A tryptophan, set in a loop just ahead of a run of glycines, marks one edge of a largely hydrophobic site on a STAS/SEC14 domain-containing protein from Colwelliaceae. The binder facing it is a three-helix miniprotein of 66 residues.

Target sequence: MQKHGHYHIEVIGNILISRFYGAWNYEQTKAYQEQVKLEAADIISSPWARIVDLSQWEGGGEETIAPLLMLQKWSEQHNCQFVIFVNPPLVPAFMLEKYGDPYGDYKVVDSIAEAISWAKSCLAK

Starting binder: MKIEVSKNELFFLVLMYFMFMMKDPEKGEKFYEKVNELLSDKNRKEFKEIIKRGAKSFKEIMKEFQ

The two are predicted to dock like this:
Amino acid sequence: MQKHGHYHIEVIGNILISRFYGAWNYEQTKAYQEQVKLEAADIISSPWARIVDLSQWEGGGEETIAPLLMLQKWSEQHNCQFVIFVNPPLVPAFMLEKYGDPYGDYKVVDSIAEAISWAKSCLAK
Amino acid sequence: MKIEVSKNELFFLVLMYFMFMMKDPEKGEKFYEKVNELLSDKNRKEFKEIIKRGAKSFKEIMKEFQ
């Protein structure tokens, strides 16, 4: 691990887009968690979606699991309808495609553009 | 039938397991079984060990919702 990694967050309508870079540690994951809450503050009163671009993510250690799960639970409690993963690793992508839907909460796509299109379609319903 | 996965893939599979367990324990258990069927012996042991170590944190998180 050469860096703590970083992220970029963009909000477009009721869609919060996160791009993950590098390998994350606990401190970066907590920073991300707090920033998502801040960036989403104006959209959590209505149905919204998260897009997480994993194309350049090198993963996290075990210490990052709990804060990521806490963020997922917080999102669900605050009207987040689903999460769309862009380019997750190959085996996890296969498993998400196979087991990610009976509640439709997790989707896998190959590009941010596809993720935005899917999110807009689902939120309009 | 048995595959080896990278550390990043293993980490994400563990994360997915807990995410499914959070929504629906039956789906989480089914996912757990399917992953164990897929992984090499080495990765299966690692998968189970990481899950055991994360179980305490997961239980604490789930308490916030009961």

All structures and outcomes here are computed, not measured, with each effect judged at the predicted interface. The starting binder is the first running best. Replaced residues always belong to the binder, and the residues they touch belong to the target.

## Trial 1: positions 12 and 61

Methionine goes in place of Phe12, which lies against Leu54, Trp57, Phe85, Pro88 and Pro92, and leucine in place of Ile61, which touches Ala66, Leu69 and Met70. Computed binding goes down, and the running best stands. Met12 trades Phe85 and Pro88 for Pro89, while Leu61 loses Ala66. Both remain hydrophobic, so shape probably matters.

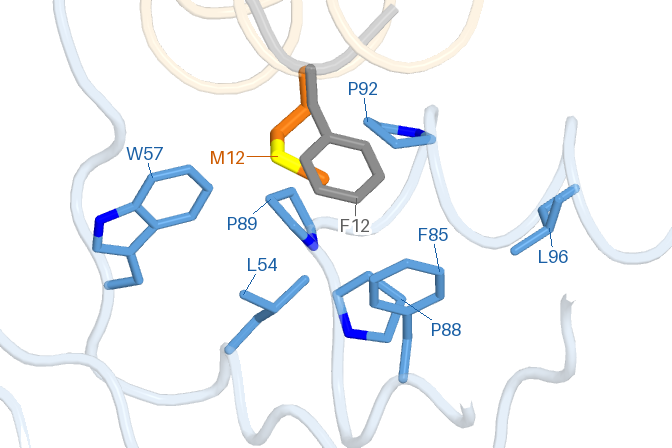
Methionine (orange) in place of Phe12 (gray), with target residues including Trp57, Phe85 and Pro92 in blue. Only one of the repeated predictions is pictured each time, with dashes for its possible hydrogen bonds; only those that persist from model to model count as bonds in the text.

## Trial 2: positions 12 and 31

Aspartate in place of Phe12, the ring beside Trp57, comes with leucine in place of Phe31, which rests on Met95. The pair is predicted to be deleterious and is dropped. Leu31 adds Tyr99, but Asp12 keeps only Pro92. A short, charged side chain likely makes a poor filling for this nonpolar pocket.

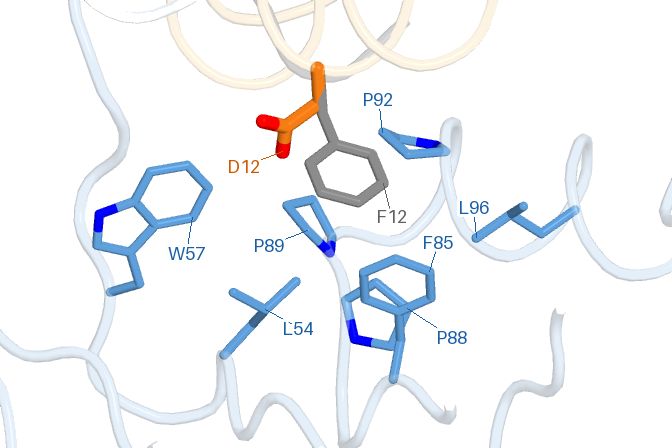
Aspartate in place of Phe12, with target Leu54, Trp57, Phe85 and Pro92.

## Trial 3: positions 9 and 65

Glu9 hydrogen-bonds to the backbone of Val91 and touches Pro92, while Phe65 leans on Lys73 and Gln77. With methionine in place of Glu9 and tryptophan in place of Phe65, computed binding falls sharply, and neither is kept. The binder has no reliable placement. Methionine cannot reproduce the hydrogen bond, though tryptophan's bulk could also be responsible.

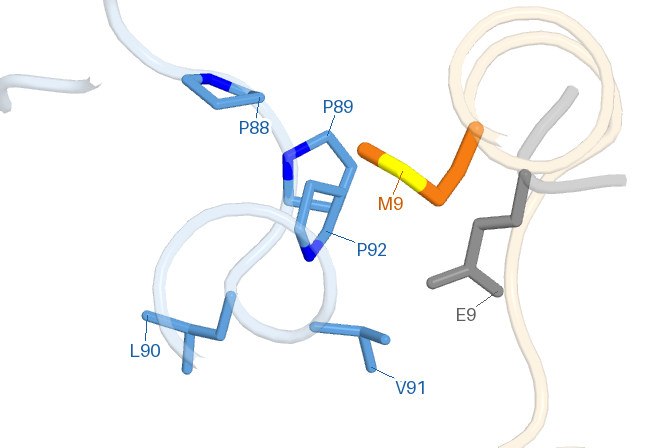
Methionine in place of Glu9, with target Val91 and Pro92.

## Trial 4: positions 31 and 61

This trial puts tyrosine in place of Phe31, over Met95, and aspartate in place of Ile61, over Ala66, Leu69 and Met70. The prediction is strongly deleterious, and both are discarded. Tyr31 gains Tyr99, but Asp61 makes no lasting contact, and the binder's Phe65 loses Lys73 and Gln77. Charge on a hydrophobic patch plausibly loosens the binder's third helix.

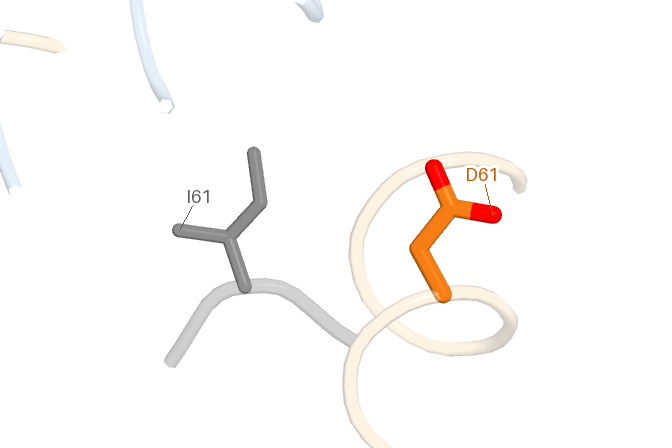
Aspartate in place of Ile61, with the old binder laid onto the new pose and no target residue near enough to draw.

## Trial 5: positions 9 and 12

Aspartate goes in place of Glu9, the partner of Val91's backbone, and leucine in place of Phe12, in the Trp57 pocket. Computed binding drops steeply, so the running best is unchanged. Asp9 keeps the charge but loses the hydrogen bond, probably for lack of reach. Leu12 picks up Pro89 but gives up Leu54, Phe85 and Pro88.

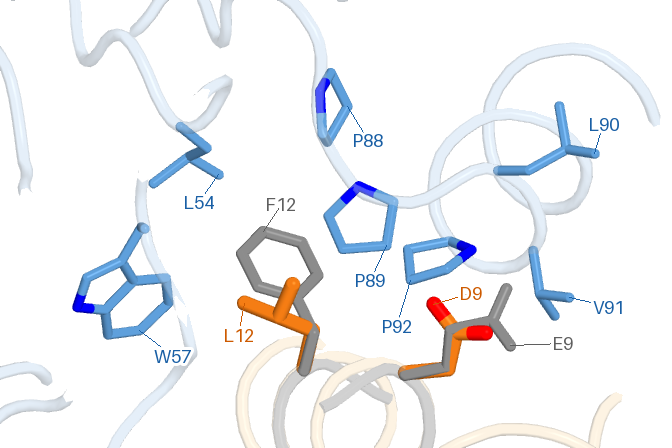
Leucine in place of Phe12 and aspartate in place of Glu9, with target Trp57, Val91 and Pro92.

## Trial 6: positions 35 and 61

Tyrosine in place of Val35, which grazes Met95, accompanies valine in place of Ile61, on the Leu69 patch. Predicted to be deleterious, the pair is set aside. Tyr35 settles on Met95 and Pro102, and Val61 retains isoleucine's partners. However, the binder's Glu9 loses Val91 and Pro92, a distant change that may outweigh the local gain.

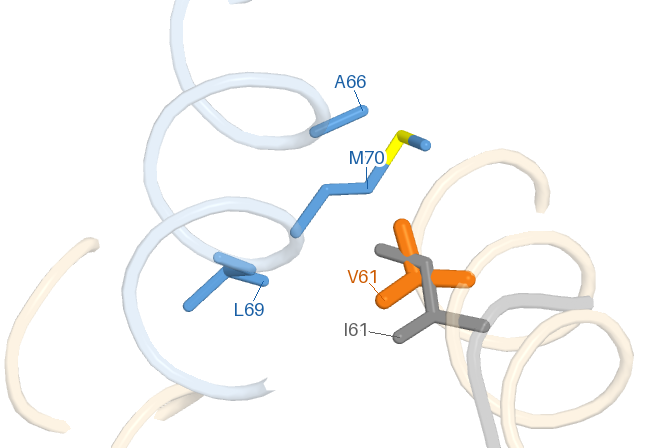
Valine in place of Ile61, with target Ala66, Leu69 and Met70.

## Trial 7: positions 9 and 13

Glu9 and Leu13 both touch Pro92, the former also bonding to Val91 and the latter meeting Met95. Leucine in place of Glu9 and valine in place of Leu13 send computed binding far down and are rejected. No dependable pose emerges. Removing the glutamate's hydrogen bond is again a likely contributor.

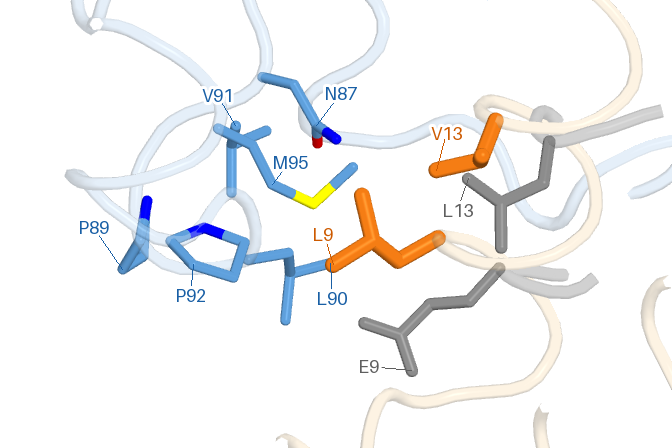
Leucine in place of Glu9 and valine in place of Leu13, with target Val91, Pro92 and Met95.

## Trial 8: positions 8 and 23

Arginine goes in place of Asn8, which brushes the Trp57 loop, and glutamate in place of Lys23, which forms salt bridges with Glu76 and Asp105. The pair is predicted to be severely deleterious and is not retained. The model cannot place the binder with confidence. Glu23 would face like charges, and Arg8 may crowd the loop.

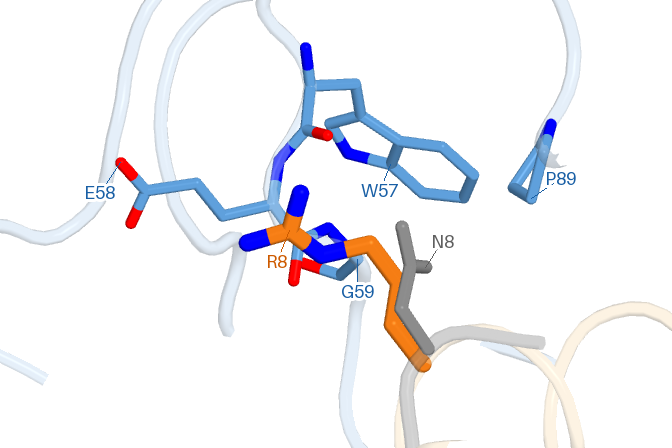
Arginine in place of Asn8, laid onto the earlier pose, with target Trp57, Glu58, Gly59 and Pro89.

## Trial 9: positions 50 and 57

Ile50 rests against Glu62, and Ser57 only skims Ala66. With leucine in place of Ile50 and glutamate in place of Ser57, computed binding goes down, leaving the running best as it is. Leu50 still meets Glu62 and Glu57 now lies on Ala66, so local contacts do not explain the loss.

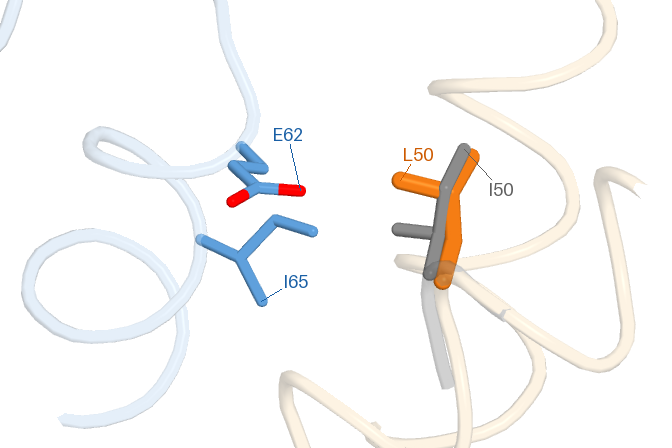
Leucine in place of Ile50, with target Glu62 and Ile65.

## Trial 10: positions 9 and 27

Serine in place of Glu9, at Val91, is combined with alanine in place of Lys27, which hardly reaches Asp101. Computed binding declines heavily, and neither replacement stays. The binder adopts another pose, with Ser9 hydrogen-bonding to Gln72 and Glu76 and Ala27 free of the target. Glu9 may therefore help fix the binder's orientation.

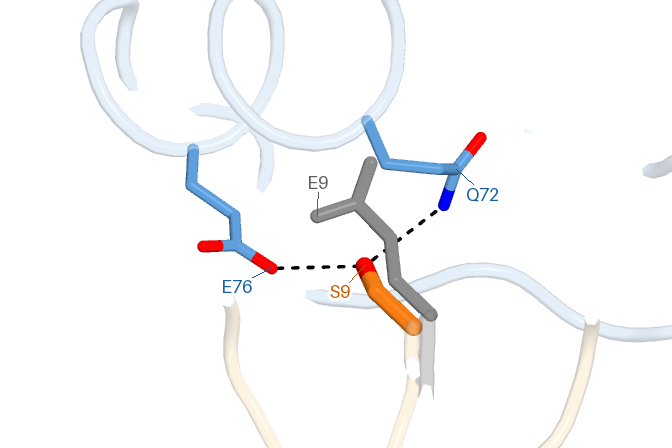
Serine in place of Glu9, with the old binder laid onto the new pose, beside target Gln72 and Glu76.

## Trial 11: positions 50 and 58

Valine goes in place of both Ile50, next to Glu62, and Phe58, which lightly touches Leu69. The predicted effect is deleterious, and the variant is dropped. Val50 keeps Glu62, and Val58 contacts Ala66 and Leu69. These contacts offer no explanation, though valine's low helix propensity might.

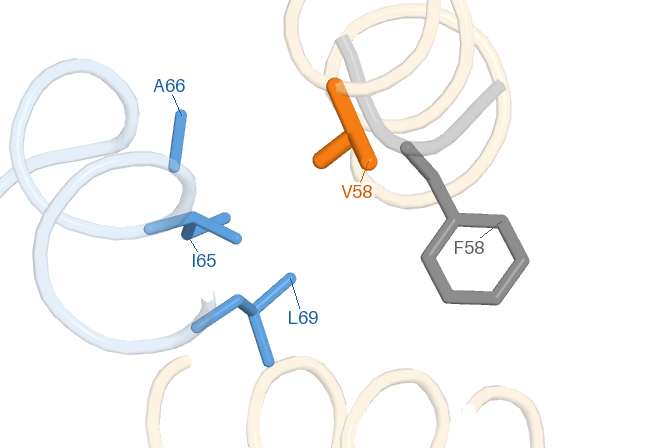
Valine in place of Phe58, with target Ile65, Ala66 and Leu69.

## Trial 12: positions 15 and 18

Leu15 covers Leu68 and Leu69, and Phe18 also lies on Leu69. Glutamine in place of Leu15 and methionine in place of Phe18 lower computed binding greatly and go no further. Met18 holds Leu69, but Gln15 exchanges it for Ile65, and the binder's Phe11 leaves Trp57. A polar amide probably sits badly among these aliphatic side chains.

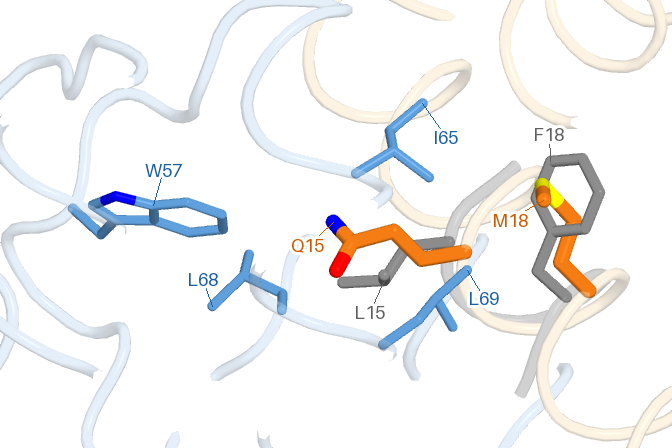
Glutamine in place of Leu15 and methionine in place of Phe18, with target Ile65, Leu68 and Leu69.

## Trial 13: positions 13 and 50

Aspartate goes in place of Leu13, which contacts Pro92 and Met95, and lysine in place of Ile50, beside Glu62. The pair is predicted to be about neutral and is not adopted. Asp13 swaps its hydrophobic contacts for a hydrogen bond to Tyr103, and Lys50 forms a salt bridge with Glu62. The polar gains may offset the lost packing.

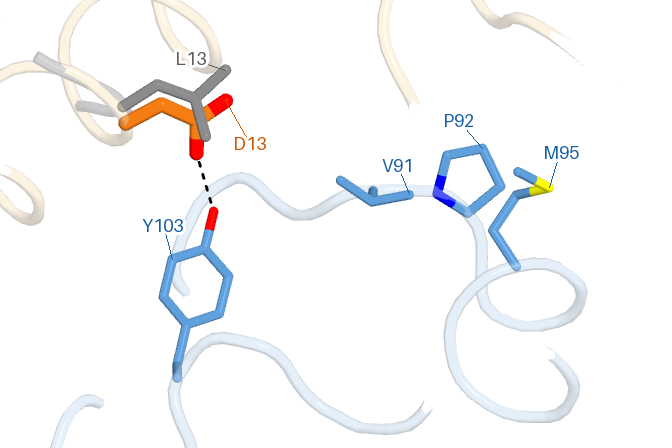
Aspartate in place of Leu13, with target Pro92, Met95 and Tyr103.

## Trial 14: positions 27 and 30

Lys27 just brushes Asp101, and Lys30 has no persistent partner. With arginine in place of Lys27 and glutamate in place of Lys30, computed binding goes up, and this design becomes the running best. Arg27 lies against Tyr103, which Glu30 touches faintly. Arginine's flat guanidinium group suits an aromatic ring, and Glu30 may steady it, but their contributions cannot be separated.

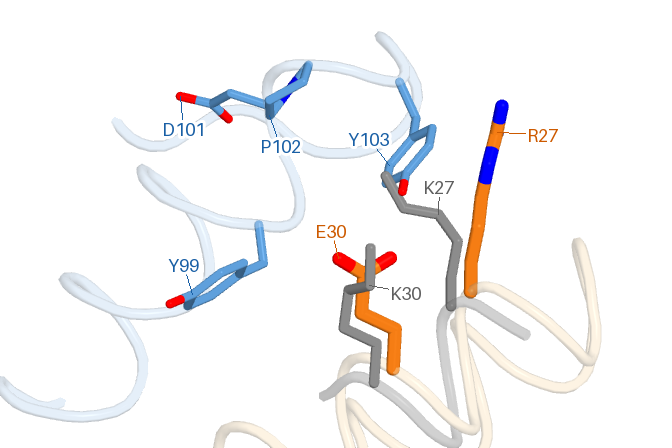
Arginine in place of Lys27 and glutamate in place of Lys30, with target Asp101 and Tyr103.

## Trial 15: positions 22 and 38

Glutamine goes in place of Met22, which spans Leu69, Gln72 and Lys73, and phenylalanine in place of Leu38, marginally in contact with Val91 and Met95. Computed binding plunges, and both are discarded. The pose changes, taking Gln22 to Leu90 and Phe38 to Ile65 and Leu69. Either lost hydrophobic packing or added bulk could drive the move.

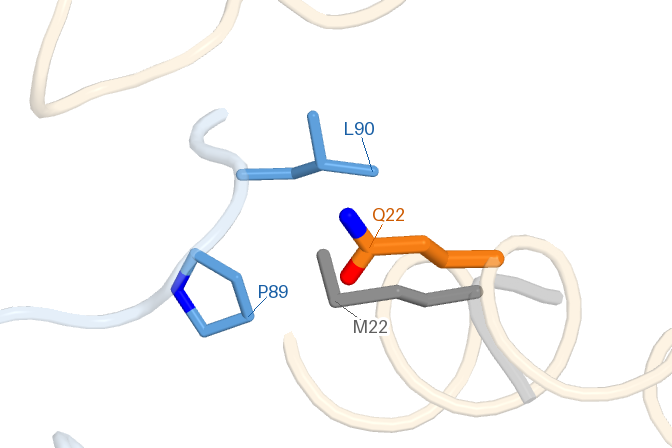
Glutamine in place of Met22, with the old binder laid onto the new pose, beside target Pro89 and Leu90.

## Trial 16: positions 18 and 54

Tyrosine in place of Phe18, on Leu69, is paired with asparagine in place of Gly54, which has no regular contact. The replacements are predicted to be beneficial and join Arg27 and Glu30 in the running best. Tyr18 preserves the ring against Leu69, while Asn54 hydrogen-bonds to Glu62. That added bond is a plausible reason, although tyrosine may contribute.

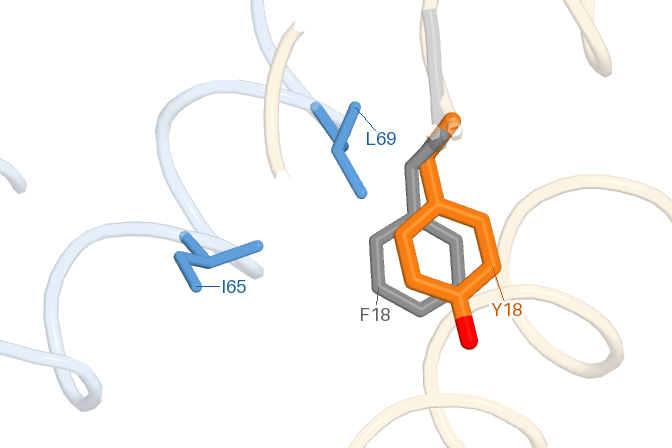
Tyrosine in place of Phe18, with target Ile65 and Leu69.

## Trial 17: positions 8 and 38

Asn8 now hydrogen-bonds to the backbone of Glu58 and touches Gly59, while Leu38 skims Val91 and Met95. Serine in place of Asn8 and isoleucine in place of Leu38 leave computed binding essentially unchanged, so the running best holds. Ser8 only grazes the loop, and Ile38 rests on Met95. A small loss and a small gain may cancel.

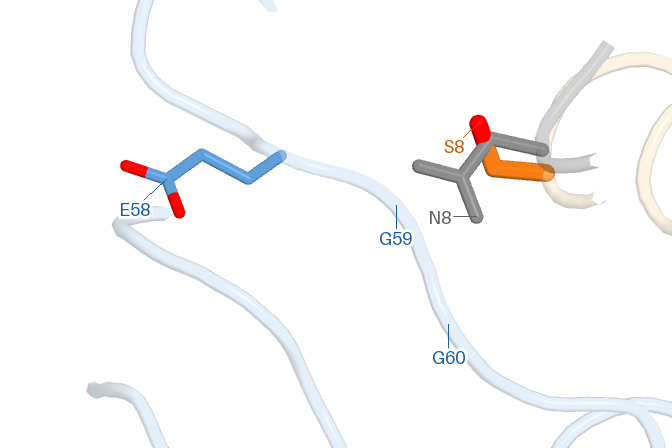
Serine in place of Asn8, with target Glu58, Gly59 and Gly60.

## The final design and its site

The best design overall comes from trial 16 and carries Tyr18, Arg27, Glu30 and Asn54. Its computed binding is far above that of the start, and its interface is confidently predicted.

Final binder: MKIEVSKNELFFLVLMYYMFMMKDPERGEEFYEKVNELLSDKNRKEFKEIIKRNAKSFKEIMKEFQ

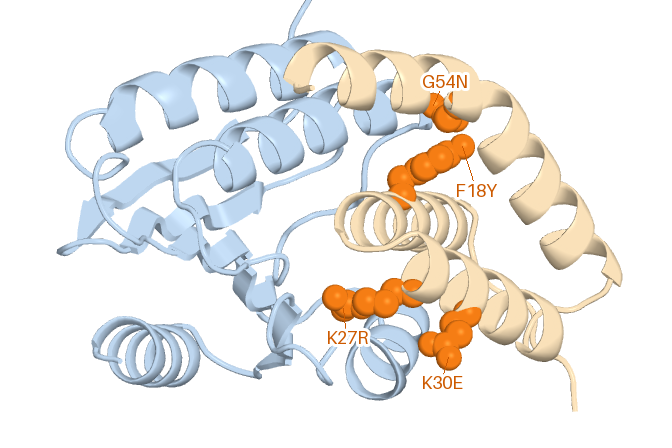
The final complex, target pale blue and binder pale orange, with side chains that differ from the start as orange spheres.

Because replacements come in pairs, each positional preference is an inference. The predictions favor a hydrophobic center: the binder's Phe12 in the pocket at target Trp57, and its Leu15, Met22, Ile61 and an aromatic residue 18 around target Leu69.

Around that center, they favor matched polar groups. Binder Glu9 bonds to the target's Val91 backbone, and every variant lacking that glutamate is predicted to bind far worse. Binder Lys23 pairs with target Glu76 and Asp105. In the final model, binder Arg27 reaches target Tyr103, Asp105 and the Gly100 backbone, while binder Arg53 and Asn54 engage target Glu62.

The predictions disfavor shortening binder residue 9, removing the ring at 12, reversing the charge at 23, and placing polar side chains at 15, 22 or 61.